# Side-chain swaps in a nanobody against a DUF218 protein

The target is a DUF218 domain-containing protein from the Parcubacteria group, or possibly one domain of it.

Target sequence: MSPDAIIVFPAGIVPLNDVKTEWRSTTYDENDAFGTLGGHDRVRAAALLARRYPTAAVVTTSHTLGRPAPTLADVYENELIGLGVARERILKEESSNTTRAGLVASLELARRKRWKRLLFVSSGFHVPRIRAFLEQEHNDIDVKCAASEPLLSAADPSFAAQFAAVQDTPAYKKRLVSEERGIQAIKSGDYRSASAEDKLEREA

Starting nanobody, numbered sequentially along the chain: EVQLVESGGGLVQAGESLRLSCAASGSIFDALALGWYRQPPGKQREGVAAILPYDLTFYAESVKGRFAISKANAKNTVYLQMNSLRPEDTAVYYCKVVLGLSQYWGQGTQVTVSS

Computed backbone of the complex, before any changes:
């Protein structure tokens, strides 16, 4: 069964110059300053999936971290285009400022488009928290999640070695601890999502 | 914790086939990825095949058309059918399952292909 849409959950964005006129998605080289790892690999995975499912729409999500920064959705769209995803396949959701808000917005878009099957794409460390939020949403849309790193590792042997090394880094291990805490908080009802402004301050 | 046990390796002649199995001690229904990796003598471990959501499969270029990955959720088992085996396929083969925040590896099974 093919998805009707591929939804890319962003990790964050980083300025490429001091005057902040150019931006990219995050990598695994970002320290805790940005709080989010592996954004570009989410883009790469989504582009690979878009080629595999040529009729699927591709949705990028999330609002600006604050002017003059662009929206995360816009930066991720531009990188998808750079990887060969046709612009007319891409829809931007530019209002959500948390994982949960992006998830809810994606489900609302799916209902409006009458999409029945969604494929969420994010980093392996992020997918379990997305699934925890999905369990709290009562919806009739078939949603599956794809982790970027296993997909890229399967498609590219050189990435598999790189990612094995990334998993040993303190930054990656710290992210896993944060994700586990978030999942437990969701299950207990104590969860609080960080705003996009909070992410920008940590990422700057 | 999930434990993975590979089986089906052995010594074969070039051109023959083998089927590897990876039995999981728990459910693999919600796995984010199911895969086979191999480590040839003196080389780094490399990806061989994976199965992802929507039954999306990926293969290393060197095995495409010769190997097939599959799964049986009801048996919590991942398979690798290896056809037209070549001496360069000689390696220890590992099963990998990604569940939640964790990844699990089997202990490996030796495949040796003689010329």
């Amino acid at each position: 069964m093919s998805p009707d849409a591929i939804i890319v959950f962003p990790a964050g964005i980083v300025p490429l110059n001091d005057v902040k006129t150019e931006w990219r998605s995050t990598t695994y080289d970002e320290n805790d300053a940005f709080g989010t790892l592996g954004g570009h690999d989410r883009v790469r995975a989504a582009a690979l999936l878009a080629r595999r499912y040529p009729t699927a729409a591709v949705v990028t999500t999330s609002h600006t971290l604050g002017r003059p920064a662009p929206t995360l959705a816009d930066v991720y769209e531009n990188e998808l285009i750079g990887l060969g995803v046709a612009r007319e396949r891409i829809l931007k959701e530019e209002s959500s400022n948390t994982t949960r808000a992006g998830l809810v917005a994606s489900l609302e878009l799916a209902r409006r488009k009458r999409w029945k099957r969604l494929l969420f794409v994010s980093s392996g460390f992020h997918v379990p928290r997305i699934r925890a939020f999905l369990e709290q949403e009562h919806n009739d849309i078939d949603v599956k999640c794809a982790a970027s790193e296993p997909l890229l590792s399967a498609a590219d042997p050189s990435f598999a070695a790189q990612f094995a090394a990334v998993q040993d880094t303190p930054a990656y291990k710290k992210r896993l601890v944060s994700e586990e805490r978030g999942i437990q908080a969701i299950k207990s009802g104590d969860y609080r999502s960080a705003s996009a402004e909070d992410k920008l301050e940590r990422e700057a | 914790e999930v434990q993975l046990v590979e089986s089906g390796g052995g010594l074969v002649q070039a051109g023959e086939s083998l089927r590897l199995s990876c039995a999981a001690s728990g459910s693999i229904f919600d796995a984010l990825a199911l895969g086979w990796y191999r480590q040839p003598p003196g080389k780094q471990r490399e990806g061989v095949a994976a199965i992802l959501p929507y039954d999306l499969t990926f293969y290393a270029e060197s095995v495409k058309g010769r190997f097939a990955i599959s799964k049986a959720n009801a048996k919590n088992t991942v398979y690798l059918q290896m056809n037209s085996l070549r001496p360069e396929d000689t390696a220890v083969y590992y099963c990998k399952v990604v569940l939640g925040l964790s990844q699990y590896w089997g202990q490996g099974t030796q495949v040796t292909v003689s010329s």

All structures and binding effects here come from computation, not measurement.

## Step 1: Aspartate in place of Leu32

Suppose the binder's CDR1 loop has aspartate in place of Leu32. Would that be an upgrade for binding?

Result: No, a predicted downgrade. Leucine rests against the target's Val127 and Ala147, while the aspartate variant has no reliable bound structure. Burying a charge against these nonpolar residues is probably costly. The starting sequence remains the working design.

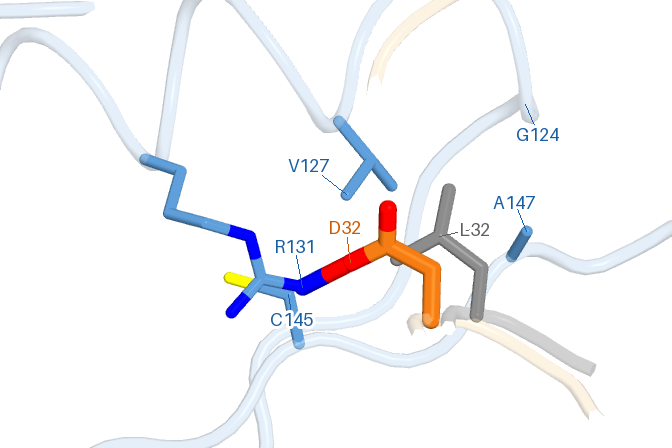
Aspartate (orange) in place of Leu32 (gray), with the target's Val127, Arg131 and Ala147 (blue). The close-ups each come from a single predicted structure, whose polar contacts are dashed; the discussion ignores those that don't recur across predictions.

## Step 2: Lysine in place of Leu56

What is the expected affinity change with lysine in place of the binder's Leu56, in CDR2?

Result: A large predicted decrease. Leucine lies against the target's Arg52 and Tyr53, but with lysine the nanobody cannot be placed with confidence. Repulsion between lysine and the positively charged arginine is a plausible cause. Leu56 stays.

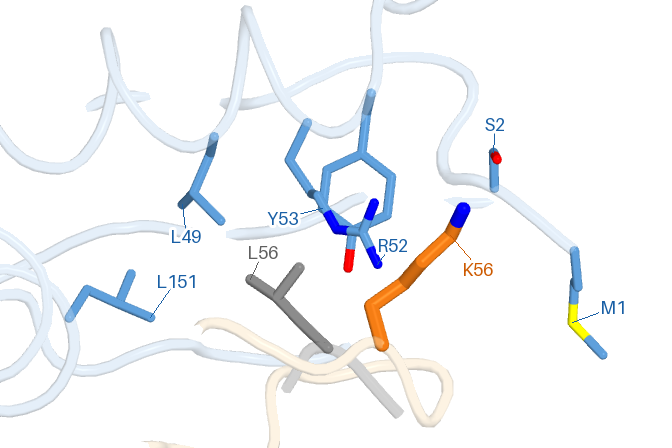
Lysine in place of Leu56, with the target's Arg52 and Tyr53.

## Step 3: Glutamate in place of Ala50

Does glutamate in place of the binder's Ala50, in CDR2, damage binding?

Result: It does; predicted binding suffers. Alanine only grazes the target's Ala154, and the glutamate variant yields no dependable complex. Even a lightly touching position may lack room for a longer, charged side chain. The swap is dropped.

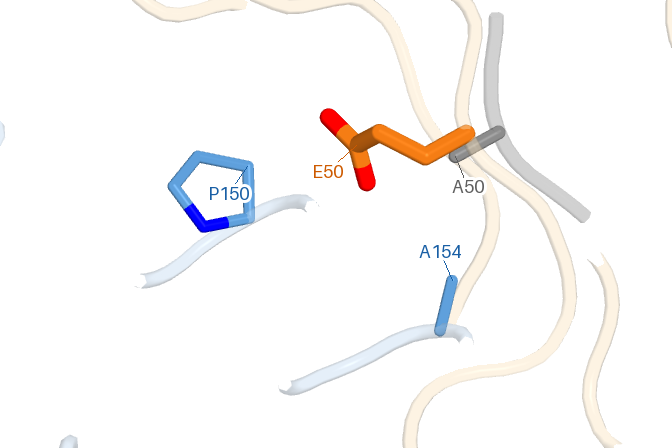
Glutamate in place of Ala50, with the target's Pro150 and Ala154.

## Step 4: Isoleucine in place of Leu101

How does isoleucine in place of the binder's Leu101, in CDR3, change binding?

Result: It boosts predicted binding. Both side chains touch the target's Phe125 and Pro128, but isoleucine trades Glu179, Glu180 and Ile183 for Leu176. Elsewhere, the binder's Asp30 gains packing against the target's Arg131, while the binder's Ala33 leaves the target's Pro150. These exchanges do not clearly explain the gain. Ile101 joins the working design.

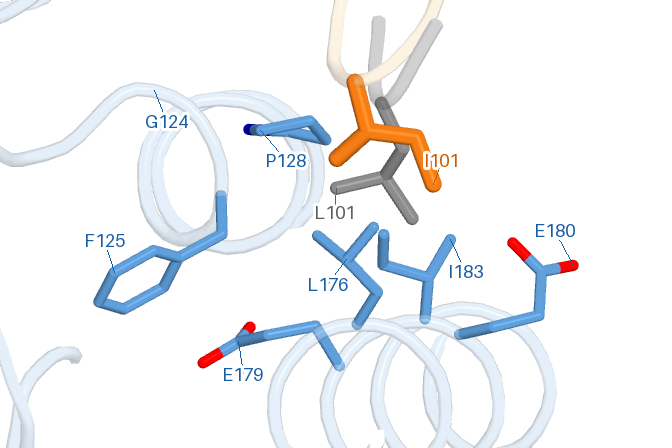
Isoleucine in place of Leu101, with the target's Phe125, Pro128, Leu176 and Ile183.

## Step 5: Leucine in place of Tyr54

Does leucine in place of the binder's Tyr54, in CDR2, compromise recognition of the target?

Result: No, predicted recognition improves. Tyrosine spreads over the target's Ser2, Pro3, Arg117, Leu118, Leu119 and Lys144, and hydrogen-bonds to the Leu118 backbone. Leucine gives up that bond, keeps Pro3, Leu119 and Lys144, and reaches the target's Met1 and Tyr53. A less bulky side chain may settle here more easily. Leu54 is carried forward.

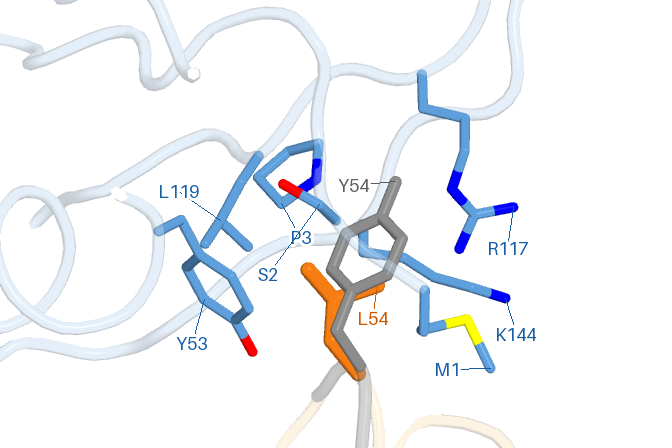
Leucine in place of Tyr54, with the target's Met1, Tyr53, Leu119 and Lys144.

## Step 6: Threonine in place of Leu54, valine in place of Leu56, leucine in place of Ile101

Suppose the binder takes threonine in place of Leu54, valine in place of Leu56 and leucine in place of Ile101. Would that be an upgrade?

Result: Yes, a predicted upgrade. Threonine keeps the target's Leu119 and Lys144, leaves Met1 and Pro3, and now hydrogen-bonds to Tyr53. Valine touches the target's Arg52 and Tyr53, where leucine was reaching only Arg52. The restored Leu101 regains its original partners.

The whole nanobody also shifts. Its framework residue Tyr37 meets the target's Ser153 and Ala160, while its Phe58 leaves the target's Ala154 and Ala155. No single swap can take the credit, and all three enter the working design.

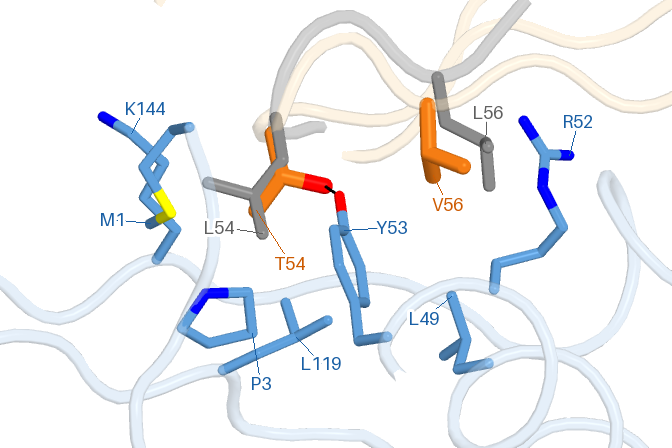
Threonine in place of Leu54 and valine in place of Leu56, with the target's Arg52, Tyr53, Leu119 and Lys144.

## Step 7: Valine in place of Thr54

What affinity change is expected with valine in place of the binder's Thr54?

Result: A predicted decrease. Valine resembles threonine in shape but has a methyl instead of the hydroxyl. It retains the target's Lys144 while losing both Leu119 and the hydrogen bond to Tyr53, which suggests that the hydroxyl matters in this arrangement. Thr54 stays.

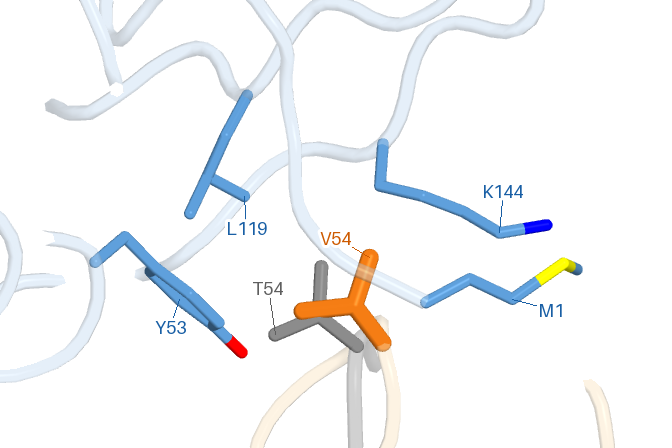
Valine in place of Thr54, with the target's Tyr53, Leu119 and Lys144.

## Step 8: Proline in place of Phe58

Is binding damaged by proline in place of the binder's Phe58, in CDR2?

Result: It is; predicted binding suffers badly. Phenylalanine covers the target's Leu48, Leu49, Arg52 and Leu151, a largely hydrophobic helical patch. No trustworthy complex emerges with proline, which probably cannot fill that space and may distort the backbone. Phe58 is retained.

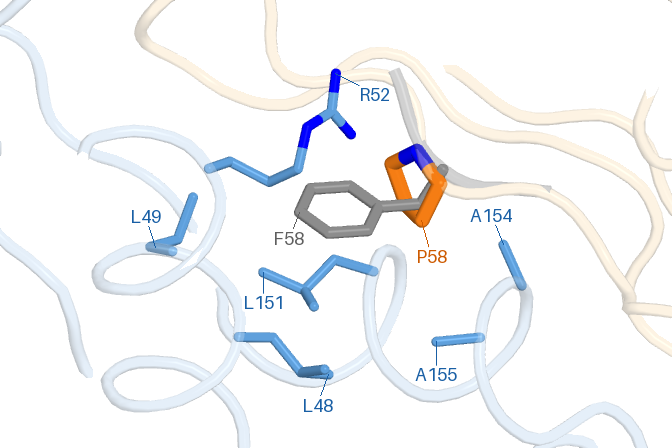
Proline in place of Phe58, overlaid on the earlier design's pose, with the target's Leu48, Leu49, Arg52 and Leu151.

## Step 9: Serine in place of Thr57

What does serine in place of the binder's Thr57, in CDR2, do to binding?

Result: It leaves predicted binding about as is. Both residues hydrogen-bond to the target's Arg52 through their backbone, so threonine's extra methyl group seems to matter little. The working design keeps Thr57.

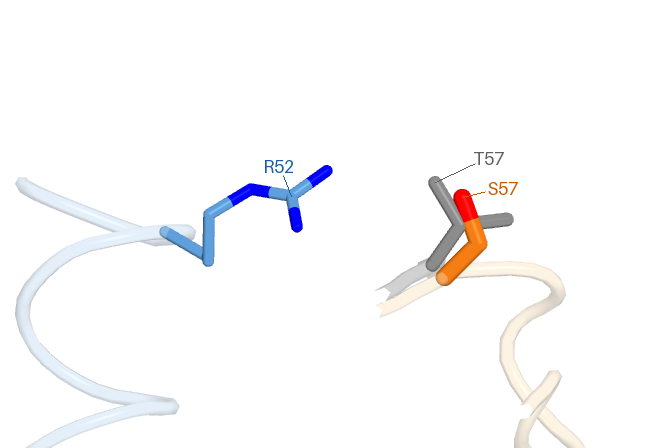
Serine in place of Thr57, with the target's Arg52.

## Step 10: Phenylalanine in place of Leu101

Does phenylalanine in place of the binder's Leu101 compromise recognition?

Result: Yes, predicted recognition is compromised. The ring keeps leucine's contacts with the target's Pro128, Glu179, Glu180 and Ile183 but misses Phe125. The binder's Leu32 also loses the target's Pro128. A flat ring may fit between these helices less well than a branched aliphatic chain. Leu101 stays.

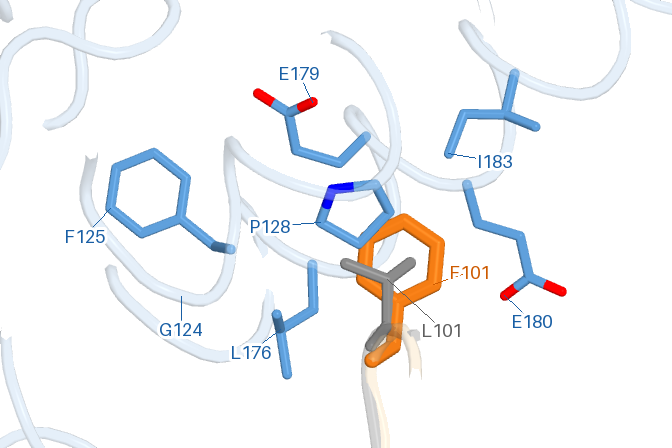
Phenylalanine in place of Leu101, with the target's Phe125, Pro128, Glu179, Glu180 and Ile183.

## Step 11: Valine in place of Pro53

Suppose the binder's CDR2 has valine in place of Pro53. Would binding get an upgrade?

Result: No, a large predicted downgrade. Proline sits against Lys144 and Ala146 on a target strand, whereas the valine variant has no convincing bound position. Proline's ring restricts the backbone and may hold this loop in the shape its neighbors need. The swap is set aside.

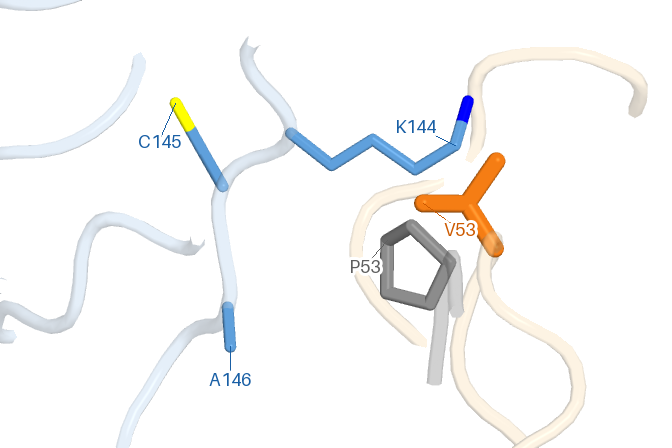
Valine in place of Pro53, with the target's Lys144, Cys145 and Ala146.

## Step 12: Phenylalanine in place of Thr54

What is the expected affinity change with phenylalanine in place of the binder's Thr54?

Result: A large predicted decrease. The ring keeps the target's Leu119 and Lys144 and adds Pro3, Arg117, Leu118 and Asp142, but forfeits the hydrogen bond to Tyr53. The binder's Val56 and Thr57 both lose the target's Arg52. Extra bulk appears to pry the loop from its other partners, so Thr54 remains.

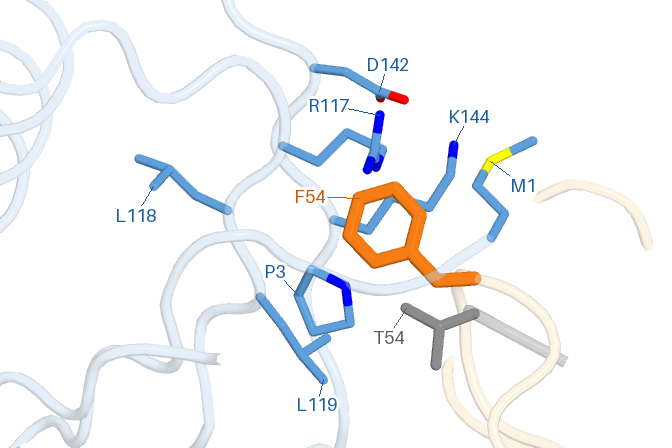
Phenylalanine in place of Thr54, with the target's Pro3, Arg117, Leu119 and Lys144.

## Step 13: Proline in place of Val56

Does proline in place of the binder's Val56 damage binding?

Result: It does; predicted binding suffers greatly. Of valine's two target partners, proline keeps Tyr53 and loses Arg52. The binder's Thr54 also leaves the target's Leu119, although the loop makes new contacts elsewhere. Proline's backbone constraint may reshape CDR2 unfavorably here. Val56 is kept.

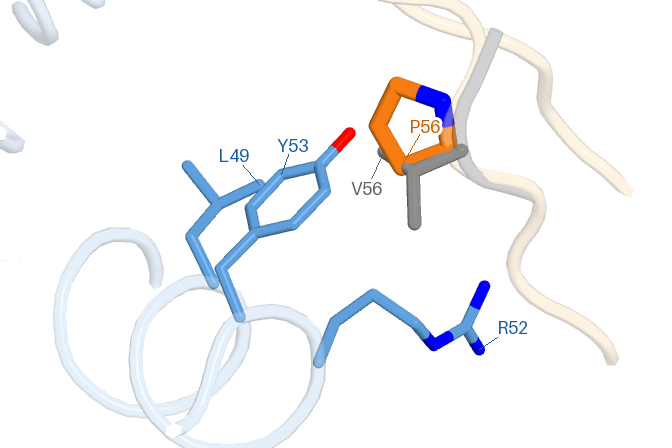
Proline in place of Val56, with the target's Leu49, Arg52 and Tyr53.

## Step 14: Valine in place of Leu32, glutamate in place of Leu52, isoleucine in place of Tyr59

How does binding change when the binder has valine in place of Leu32, glutamate in place of Leu52 and isoleucine in place of Tyr59?

Result: Predicted binding erodes sharply. Valine keeps the target's Val127 but loses Pro128 and Arg131. Glutamate puts a charge against the target's hydrophobic Leu151, previously paired with leucine. Isoleucine, like tyrosine, only brushes the target, but the binder's adjacent Ala60 loses its backbone hydrogen bond with the target's Ala154. The blame cannot be divided among these swaps, and none is kept.

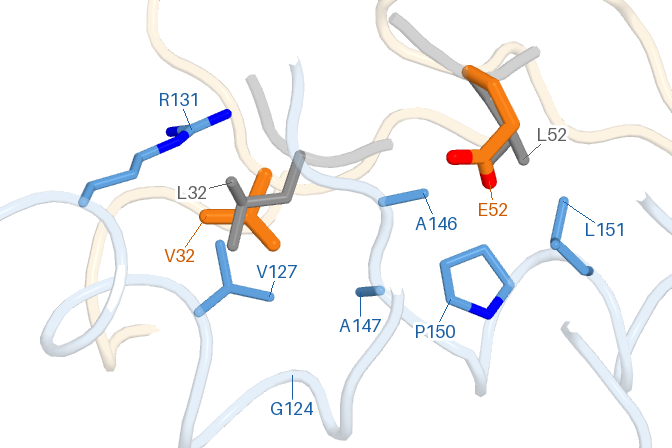
Valine in place of Leu32 and glutamate in place of Leu52, with the target's Val127, Arg131 and Leu151.

## Step 15: Tryptophan in place of Leu32

Is recognition compromised by tryptophan in place of the binder's Leu32?

Result: No, predicted recognition improves. Tryptophan keeps leucine's contacts with Val127, Pro128 and Arg131 on a target helix and extends to Cys145, Ala146 and Ala147 on a strand. Its backbone also hydrogen-bonds with that of Ala147. Bridging helix and strand probably outweighs the lost hydrogen bond between the binder's Gln103 and the target's Gln167. Trp32 joins the working design.

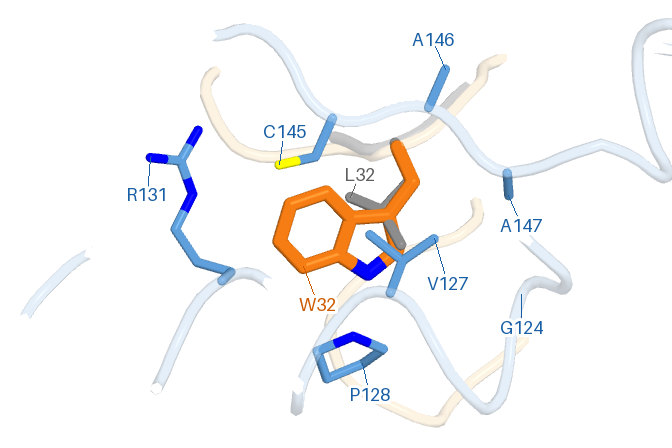
Tryptophan in place of Leu32, with the target's Val127, Pro128, Arg131, Cys145 and Ala147.

## Step 16: Alanine in place of Thr54

Suppose alanine goes in place of the binder's Thr54. Would that be an upgrade?

Result: No, a steep predicted downgrade. Threonine now touches the target's Met1, Leu119 and Lys144 and hydrogen-bonds to Tyr53. With alanine, the binding arrangement is uncertain. A lone methyl offers no hydroxyl and probably too little surface. Thr54 stays.

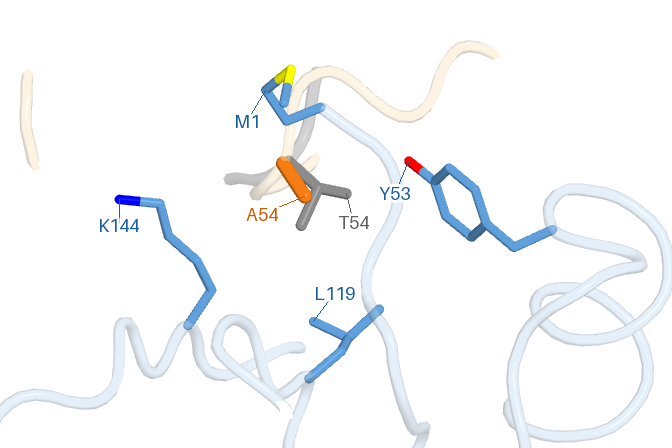
Alanine in place of Thr54, with the target's Met1, Tyr53, Leu119 and Lys144.

## Step 17: Tyrosine in place of Leu52

What happens to expected affinity with tyrosine in place of the binder's Leu52, in CDR2?

Result: A large predicted decrease. Leucine makes a hydrophobic contact with the target's Leu151, while the tyrosine variant cannot be reliably positioned. The larger ring and its polar tip may not fit here. Leu52 is retained.

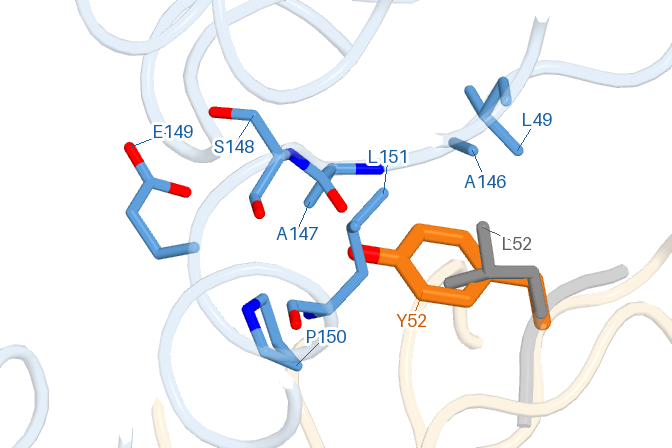
Tyrosine in place of Leu52, overlaid on the earlier design's pose, with the target's Ala146, Pro150 and Leu151.

## Step 18: Leucine in place of Val56

Does leucine in place of the binder's Val56 damage binding?

Result: It does; predicted binding suffers. Both residues touch the target's Arg52 and Tyr53, so local contacts do not explain the difference. Farther away, the binder's Gln103 regains the target's Gln167, but the binder's Trp32 loses the target's Ala146 and Ala147, including the backbone hydrogen bond. The longer side chain may subtly reseat the nanobody. Val56 stays.

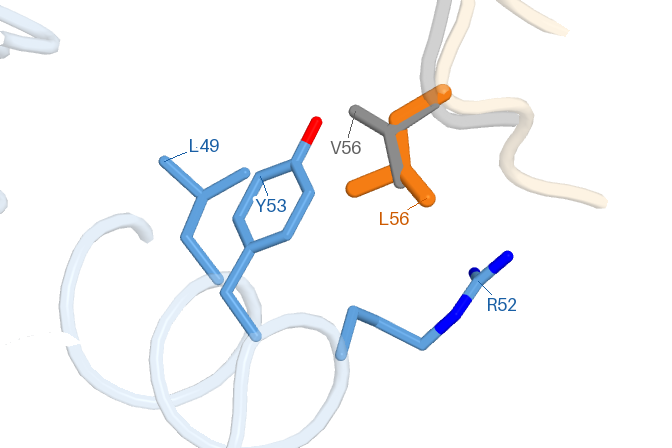
Leucine in place of Val56, with the target's Leu49, Arg52 and Tyr53.

## The resulting design

The best design overall comes from step 15. It differs from the start by tryptophan in place of Leu32, threonine in place of Tyr54 and valine in place of Leu56. Its predicted binding is far better, and its interface is modelled with confidence.

Final sequence: EVQLVESGGGLVQAGESLRLSCAASGSIFDAWALGWYRQPPGKQREGVAAILPTDVTFYAESVKGRFAISKANAKNTVYLQMNSLRPEDTAVYYCKVVLGLSQYWGQGTQVTVSS

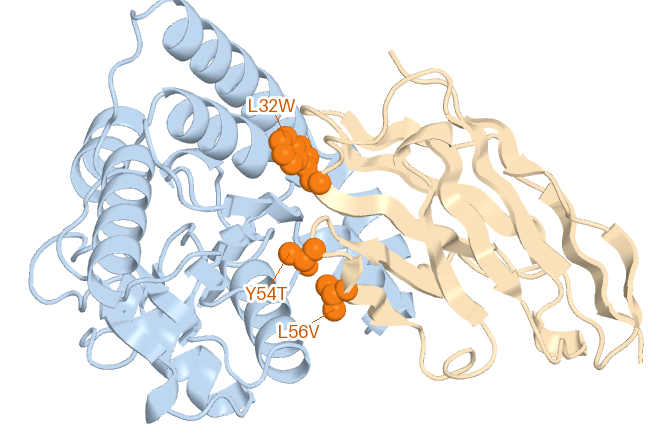
The whole final complex, with the target pale blue, the binder pale orange and side chains that differ from the start as orange spheres.

## What this target wants from a binder

The predictions favor a large hydrophobic side chain at binder position 32, with tryptophan spanning the target's Val127 and Ala147. At binder position 101 they favor a branched aliphatic residue against the target's Phe125 and Pro128. Leucine serves in the final design, though isoleucine does better in the starting one.

In CDR2 they favor Leu52 against the target's Leu151, a rigid Pro53, and Phe58 over the target's Leu48 and Leu49. The binder's Thr54 offers modest bulk and a hydroxyl for the target's Tyr53, while its compact Val56 sits beside the target's Arg52. Binder position 57 bonds through its backbone and accepts threonine or serine.

The predictions disfavor aspartate at binder position 32, glutamate at 50, lysine at 56, proline at 56 or 58, alanine or valine at 54, and aromatic rings at 52, 54 or 101. Added bulk is favored where it extends existing contacts, and disfavored where neighboring residues lose theirs.